Nanobody design against a Zymomonas mobilis antidote protein

The nanobody covers a compact surface of its target, the XRE-family plasmid maintenance system antidote protein of Zymomonas mobilis: mainly two helical stretches and the short loop between them, where acidic and polar side chains lie beside aliphatic ones. All structures and binding outcomes here are predictions, with no measurements behind them.

Target sequence: MAYTLPHPQPVGGFIRRNILERNNLSVTEAAQILGVGRPALSNMLNGNSRLSERMAAAISAVFEISVETLLNIQHLTDLKEAQEITKDLIKSKKVKKFVPHQGHEIAAM

Starting nanobody: QVQLVESGGGLVQPGGSLRLSCAASGFTDPNSTFAWFRQAPGKEREGVSWLHGGIRIITYVDSVKDRFTISRHNANNTVYLQMNMLKPEDTAIYYCAARPVRRGRPPSDSSYYWGQGTQVTVSS

Predicted starting complex, target first:
Amino acid sequence: MAYTLPHPQPVGGFIRRNILERNNLSVTEAAQILGVGRPALSNMLNGNSRLSERMAAAISAVFEISVETLLNIQHLTDLKEAQEITKDLIKSKKVKKFVPHQGHEIAAM
Amino acid sequence: QVQLVESGGGLVQPGGSLRLSCAASGFTDPNSTFAWFRQAPGKEREGVSWLHGGIRIITYVDSVKDRFTISRHNANNTVYLQMNMLKPEDTAIYYCAARPVRRGRPPSDSSYYWGQGTQVTVSS
Repeated sequence: MAYTLPHPQPVGGFIRRNILERNNLSVTEAAQILGVGRPALSNMLNGNSRLSERMAAAISAVFEISVETLLNIQHLTDLKEAQEITKDLIKSKKVKKFVPHQGHEIAAM
Repeated sequence: QVQLVESGGGLVQPGGSLRLSCAASGFTDPNSTFAWFRQAPGKEREGVSWLHGGIRIITYVDSVKDRFTISRHNANNTVYLQMNMLKPEDTAIYYCAARPVRRGRPPSDSSYYWGQGTQVTVSS
């Protein structure tokens, strides 16, 4: 799996190379096939917007790639980014650590 | 050298049918995209139908859906457009277009090879 320059979103670059280019499709033609607006598709491919669940489903239905594969590519990047933000917030002390209630948990009555 | 030669245009009455042919030479890649475009007087050229060899999908502009059928005969490398229930609004020069697969060049609308066009006139 390869990323292209300039810095596209990993899932956007994956789709551009492995689905559009591999299948000899322009962005215009792919948008028509997928039933989506060209600006929406272009923005996602360029990394200007996220891959939505609806667009992932459309791509999966047409190109026989699993929704799980598409969303997992995006999710792994999101997960790594969120983990780094958590570390930075803790180190910078911009947020206070929650001190949990110290009693026993009450079972549902 | 890539060459596309259209034929089968002519004058037909509304409700009639025509079959356009496009003989292609200079490439044989089954993953090529073939398309028909048309240009009416005073209007921009518009796509009519696409045969996407890479994904094996056929698409049509809404205005010709259920009336026009694109097909390809690989043995003679010829693409057809069967046009039924023709209307005066279908009057245009029809162009065959093809985009062979090219390594290292992203597909775009500007990467089509074009035929010279064939006139279709629908008039009562």

Numbering is sequential along each chain and follows no antibody scheme. All swaps are in the binder, and target residues are marked as such. Each mutant is built on the running best and compared with it.

1. The mutant combines H52F, R102I and P106V. His52 in CDR2 rests on target Leu25, Glu29 and Ile33; in CDR3, Arg102 has no stable contact and Pro106 grazes target Glu21. Together the swaps are predicted to make the nanobody bind better, and it becomes the running best. Phe52 keeps target Glu29 and Ile33, while Val106 spreads over target Arg16, Leu20, Glu21 and Ser26. The backbones of Ile102 and Arg105 gain hydrogen bonds to target Asn24 and Glu21, respectively. CDR3 may be settling closer, though no single swap can take the credit.

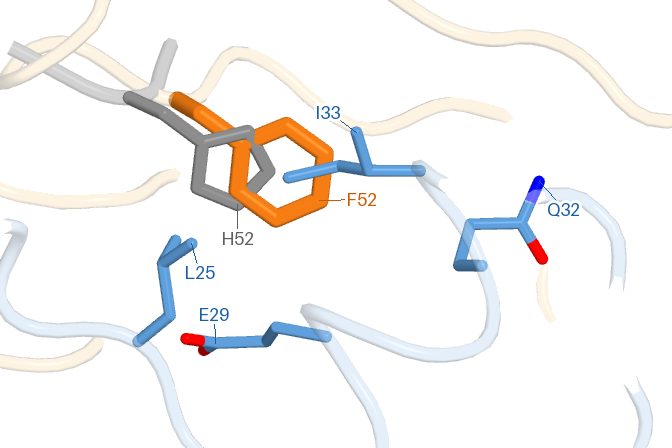
H52F beside target Leu25, Glu29, Gln32 and Ile33, with the old side chain gray, the new one orange and target residues blue. Throughout, dashed lines are the polar contacts of just the one model drawn; only those that persist from model to model count as bonds in the text.

2. R99I and R105L replace two CDR3 arginines. Arg99 forms a salt bridge with target Glu29 and hydrogen-bonds to the backbone of target Asn24, while the Arg105 backbone bonds to target Glu21. If tested, the pair is expected to come out far behind the running best. No reliable bound arrangement emerges, plausibly because isoleucine can make neither polar contact of Arg99.

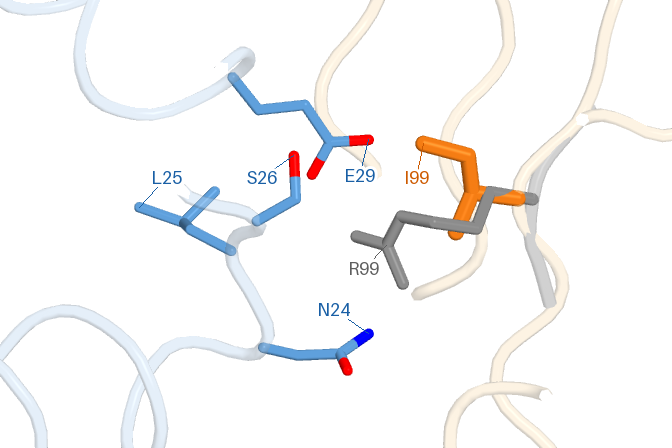
R99I overlaid on the earlier pose, with target Asn24, Leu25, Ser26 and Glu29.

3. S32P in CDR1 and S111D in CDR3 change serines with no lasting target contact. Evaluated computationally, the pair helps binding and is carried forward. Neither new residue engages the target. Elsewhere Phe52 gains target Leu25, while Ile57, Thr59 and Arg99 each lose a contact, so the contacts do not explain the gain.

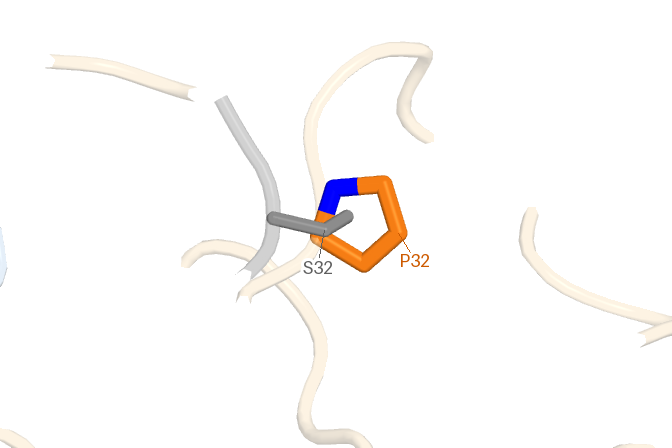
S32P, with no target residue close enough to draw.

4. T33E and P107D introduce acids. Thr33 in CDR1 brushes target Glu29, and Pro107 in CDR3 lies against the target loop of Asn24, Leu25 and Ser26. Checked in silico, this looks like a large downgrade. The model finds no convincing complex; either new carboxylate could be repelled by target Glu29.

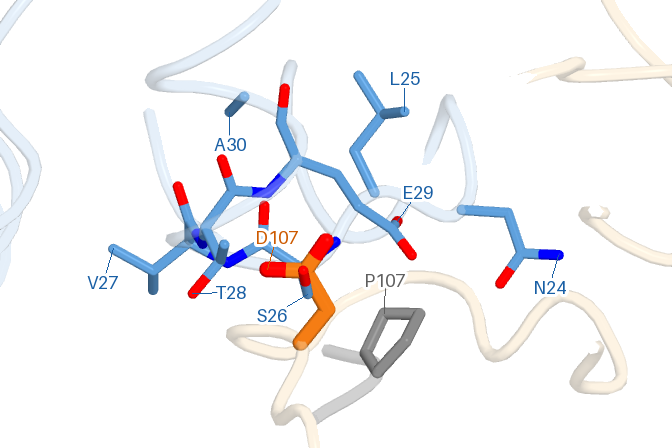
P107D overlaid on the earlier pose, with target residues Asn24 through Ala30.

5. V106P and P107Y alter neighbors in CDR3. Val106 covers target Arg16, Leu20 and Glu21, and Pro107 sits on the target loop. The prediction is that they make the nanobody bind much worse. Pro106 holds no steady contact, Tyr107 reaches only target Leu25 and Ser26, and Arg105 loses its bond to target Glu21. This stretch of CDR3 probably no longer fits the surface.

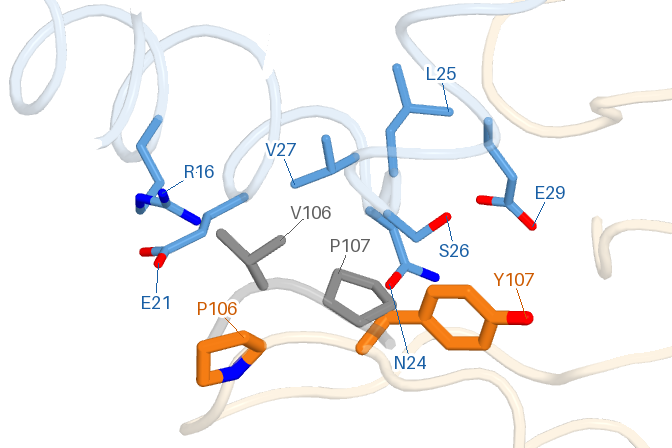
V106P and P107Y near target Arg16, Glu21, Asn24, Leu25 and Ser26.

6. R99K comes with the reversion I102R. Arg99 pairs with target Glu29 and bonds to both backbone and side chain of target Asn24, which the Ile102 backbone also bonds. By the computation, this mutant should fall behind the running best. Lys99 keeps the salt bridge and the backbone bond but misses the asparagine side chain, and Arg102 retains its backbone bond. Lysine's more limited hydrogen bonding may be the cost, although the reversion could contribute.

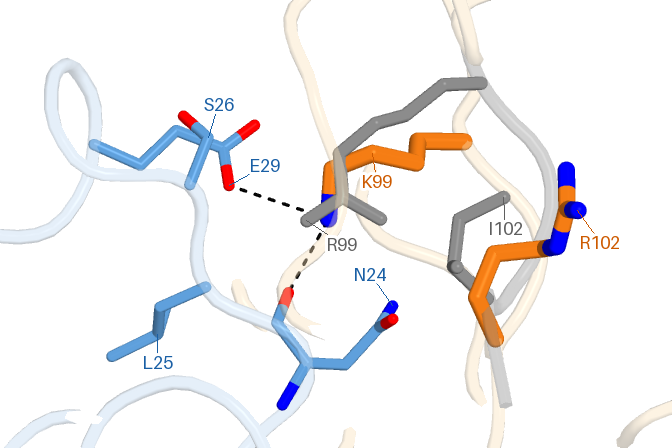
R99K and I102R with target Asn24, Leu25, Ser26 and Glu29.

7. R105H and P107M change the residue whose backbone bonds to target Glu21 and the proline on the target loop. In the modelled evaluation they hurt binding severely. Met107 still covers the loop and adds a backbone hydrogen bond with target Leu25, but His105 only skims the surface and Val106 leaves target Arg16. The new bond apparently cannot offset the loosening nearby.

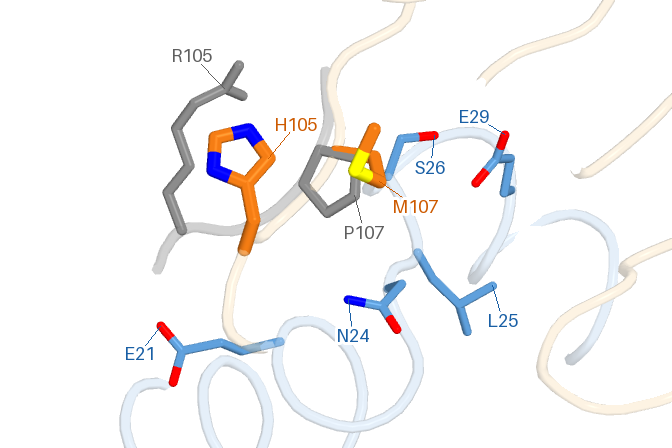
R105H and P107M near target Glu21, Asn24, Leu25 and Ser26.

8. T59H, R99Q and P107S arrive together. Thr59 in CDR2 touches target Ile33, Arg99 holds target Asn24 and Glu29, and Pro107 meets the target loop. In silico, the mutant looks like a steep downgrade. It has no dependable placement on the target, perhaps because neutral glutamine cannot form the salt bridge and serine lacks proline's rigid ring.

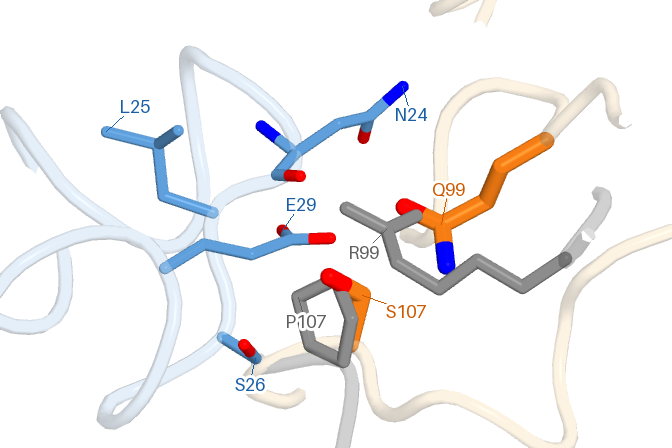
R99Q and P107S with target Asn24, Leu25, Ser26 and Glu29.

9. V101A and P107Y change CDR3 residues that both lean on target Asn24, with Pro107 also covering target Leu25 and Ser26. The nanobody is predicted to bind far worse. Ala101 hardly reaches the asparagine, and Tyr107 touches nothing else. Arg105 loses target Glu21 and Val106 loses target Arg16 and Leu20, suggesting a displaced CDR3.

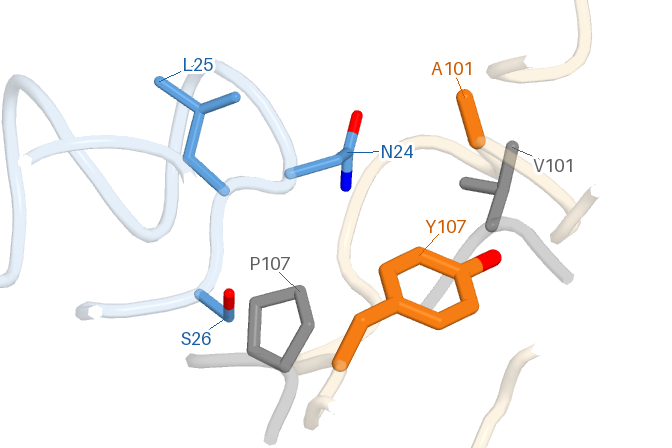
V101A and P107Y beside target Asn24, Leu25 and Ser26.

10. T33D and F52A act where Thr33 grazes target Glu29 and Phe52 lies across target Leu25, Glu29 and Ile33. In a test, the mutant would be expected to trail the running best by a wide margin. Asp33 hydrogen-bonds to target Asn24 but sits near the like charge of target Glu29, while Ala52 merely brushes target Leu25. Repulsion and lost packing may both contribute.

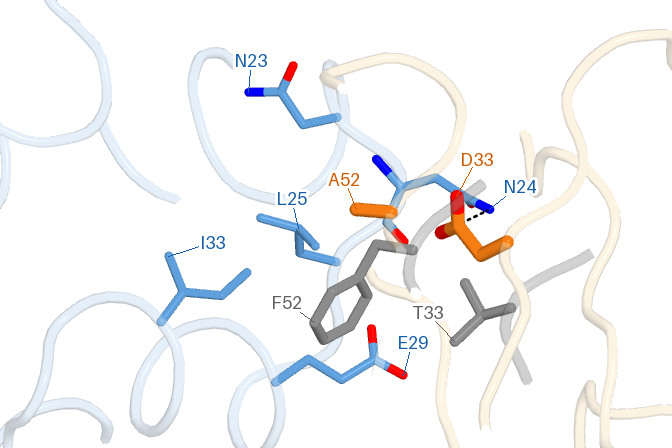
T33D and F52A with target Asn23, Asn24, Leu25, Glu29 and Ile33.

11. G53P and G54L replace CDR2 glycines that have no consistent target contact. Computed binding improves, and this mutant becomes the running best. Pro53 stays off the target, while Leu54 settles against target Asn24. Ile57 and Thr59 gain packing against target Ile33 and Gln32, respectively. Added surface and a stiffer CDR2 are both plausible reasons.

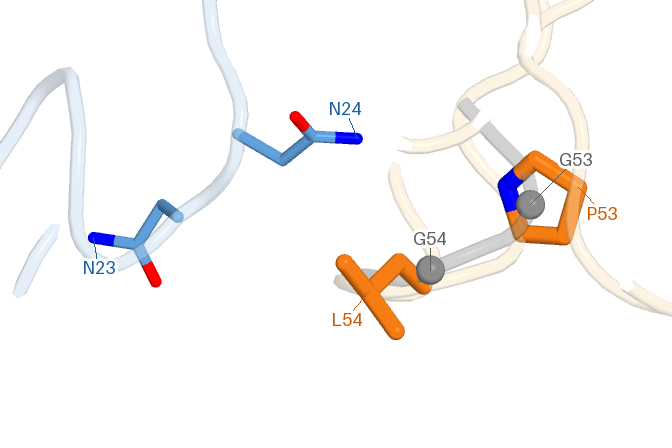
G53P and G54L near target Asn23 and Asn24.

12. L54T and I102H both concern target Asn24, which Leu54 packs against and the Ile102 backbone bonds. The in silico check points to a downgrade. His102 preserves the bond, but Thr54 only grazes target Asn23. Lost leucine packing is a likely cause, though the histidine's effect is not separated.

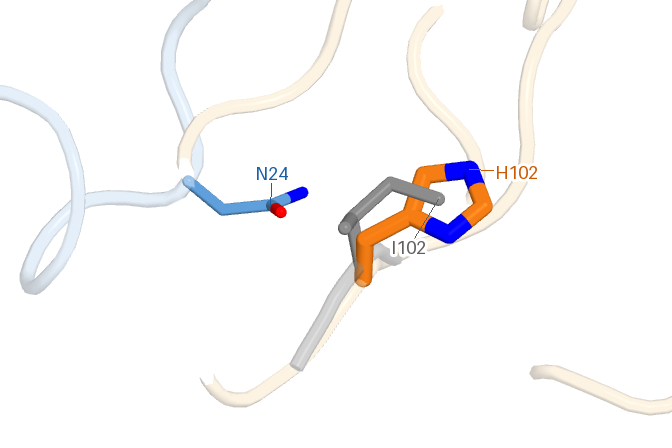
I102H beside target Asn24.

13. S108T and S110A alter CDR3 serines: Ser108 lightly touches target Ser26, and Ser110 has no steady partner. The swaps are predicted to make the nanobody bind no differently, and they are not kept. Contacts are unchanged, as suits positions at the margin of the interface.

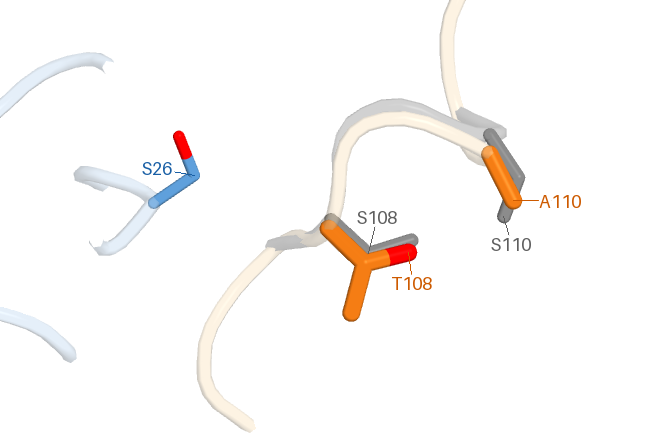
S108T and S110A with target Ser26.

14. R99L, I102H and G104Y all fall in CDR3. Arg99 holds target Asn24 and Glu29, the Ile102 backbone bonds to that asparagine, and Gly104 skims target Glu21. If tested, the mutant is expected to finish far behind the running best. No trustworthy complex results. Losing the Arg99 salt bridge is a reasonable suspect, but a bulky Tyr104 could also interfere.

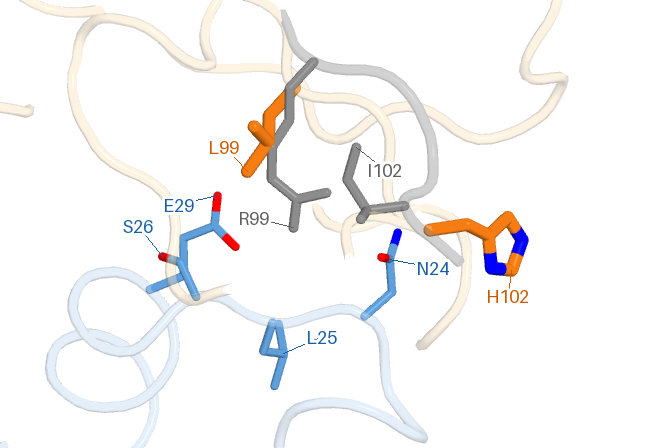
R99L and I102H overlaid on the earlier pose, with target Asn24, Leu25, Ser26 and Glu29.

15. F52Y and S108L enlarge Phe52, which covers target Leu25, Glu29 and Ile33, and Ser108, which brushes target Ser26. As modelled, they neither help nor hurt binding, so the running best stands. Tyr52 keeps the same partners and Leu108 remains peripheral. Either aromatic ring seems able to fill this site.

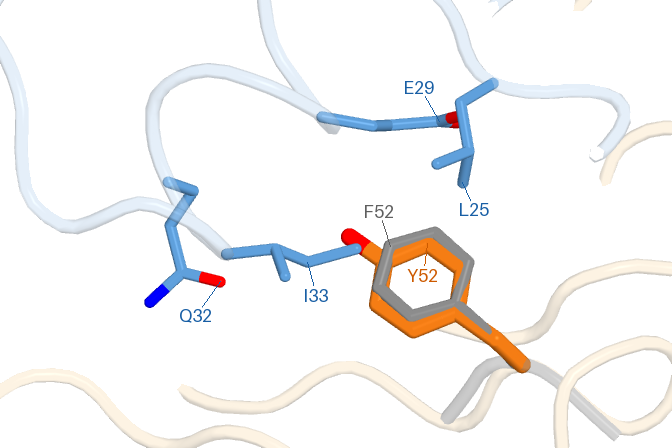
F52Y among target Leu25, Glu29, Gln32 and Ile33.

16. P107R and S108T replace the proline on the target loop and the serine just touching target Ser26. Checked in silico, this looks like a major downgrade. Arg107 still covers the loop, but Leu54 loses target Asn24 and Arg105 loses its bond to target Glu21. Since S108T appears harmless in mutant 13, P107R is the likely cause, perhaps through a change in CDR3 shape.

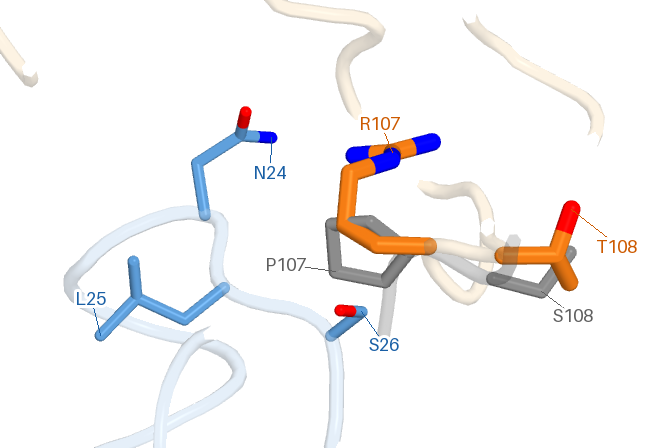
P107R and S108T beside target Asn24, Leu25 and Ser26.

17. I57M and T59H sit in CDR2, where Ile57 meets target Ile33 and Thr59 packs against and hydrogen-bonds to target Gln32. Predicted binding is about the same, and neither swap is kept. Met57 retains target Ile33, while His59 touches both target residues and bonds to the glutamine's backbone. Framework Tyr60 loses its backbone bond to target Gln32, so gains and losses may cancel.

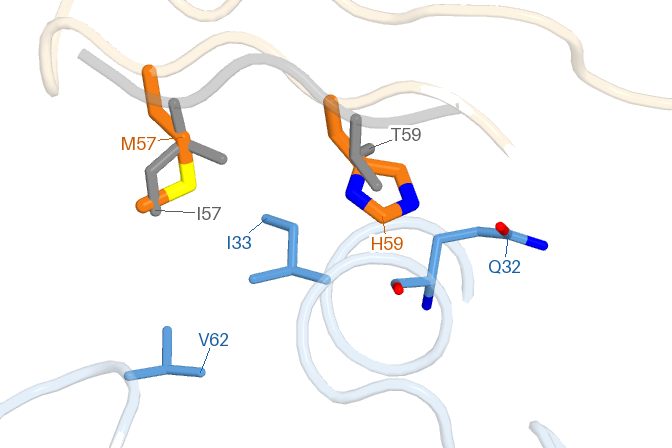
I57M and T59H near target Gln32, Ile33 and Val62.

The overall best is mutant 11, which carries S32P, H52F, G53P, G54L, R102I, P106V and S111D. It is predicted to bind far better than the starting nanobody, with a confidently modelled interface.

Final sequence: QVQLVESGGGLVQPGGSLRLSCAASGFTDPNPTFAWFRQAPGKEREGVSWLFPLIRIITYVDSVKDRFTISRHNANNTVYLQMNMLKPEDTAIYYCAARPVIRGRVPSDSDYYWGQGTQVTVSS

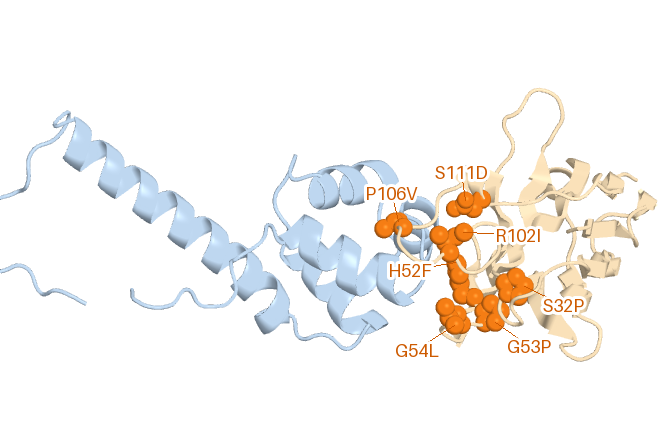
The whole final complex, with the target pale blue, the binder pale orange and side chains that differ from the start as orange spheres.

The predictions favor a CDR3 that follows the target's loop closely. Arginine at binder position 99 links target Glu29 to the backbone of target Asn24, valines at 101 and 106 supply compact packing, and the backbones of Ile102 and Arg105 bond to target Asn24 and Glu21. Proline at 107 appears to hold this shape. In CDR2, the predictions favor an aromatic ring at 52, leucine at 54 and a hydrophobic side chain at 57 against target Ile33. Binder positions 59, 108 and 110 seem more tolerant.

The predictions argue against uncharged residues at 99, replacing Pro107, shrinking Phe52 or Leu54, and placing an acid at binder position 33, near target Glu29. Because every swap comes in combination with others, these single-position preferences remain inferences.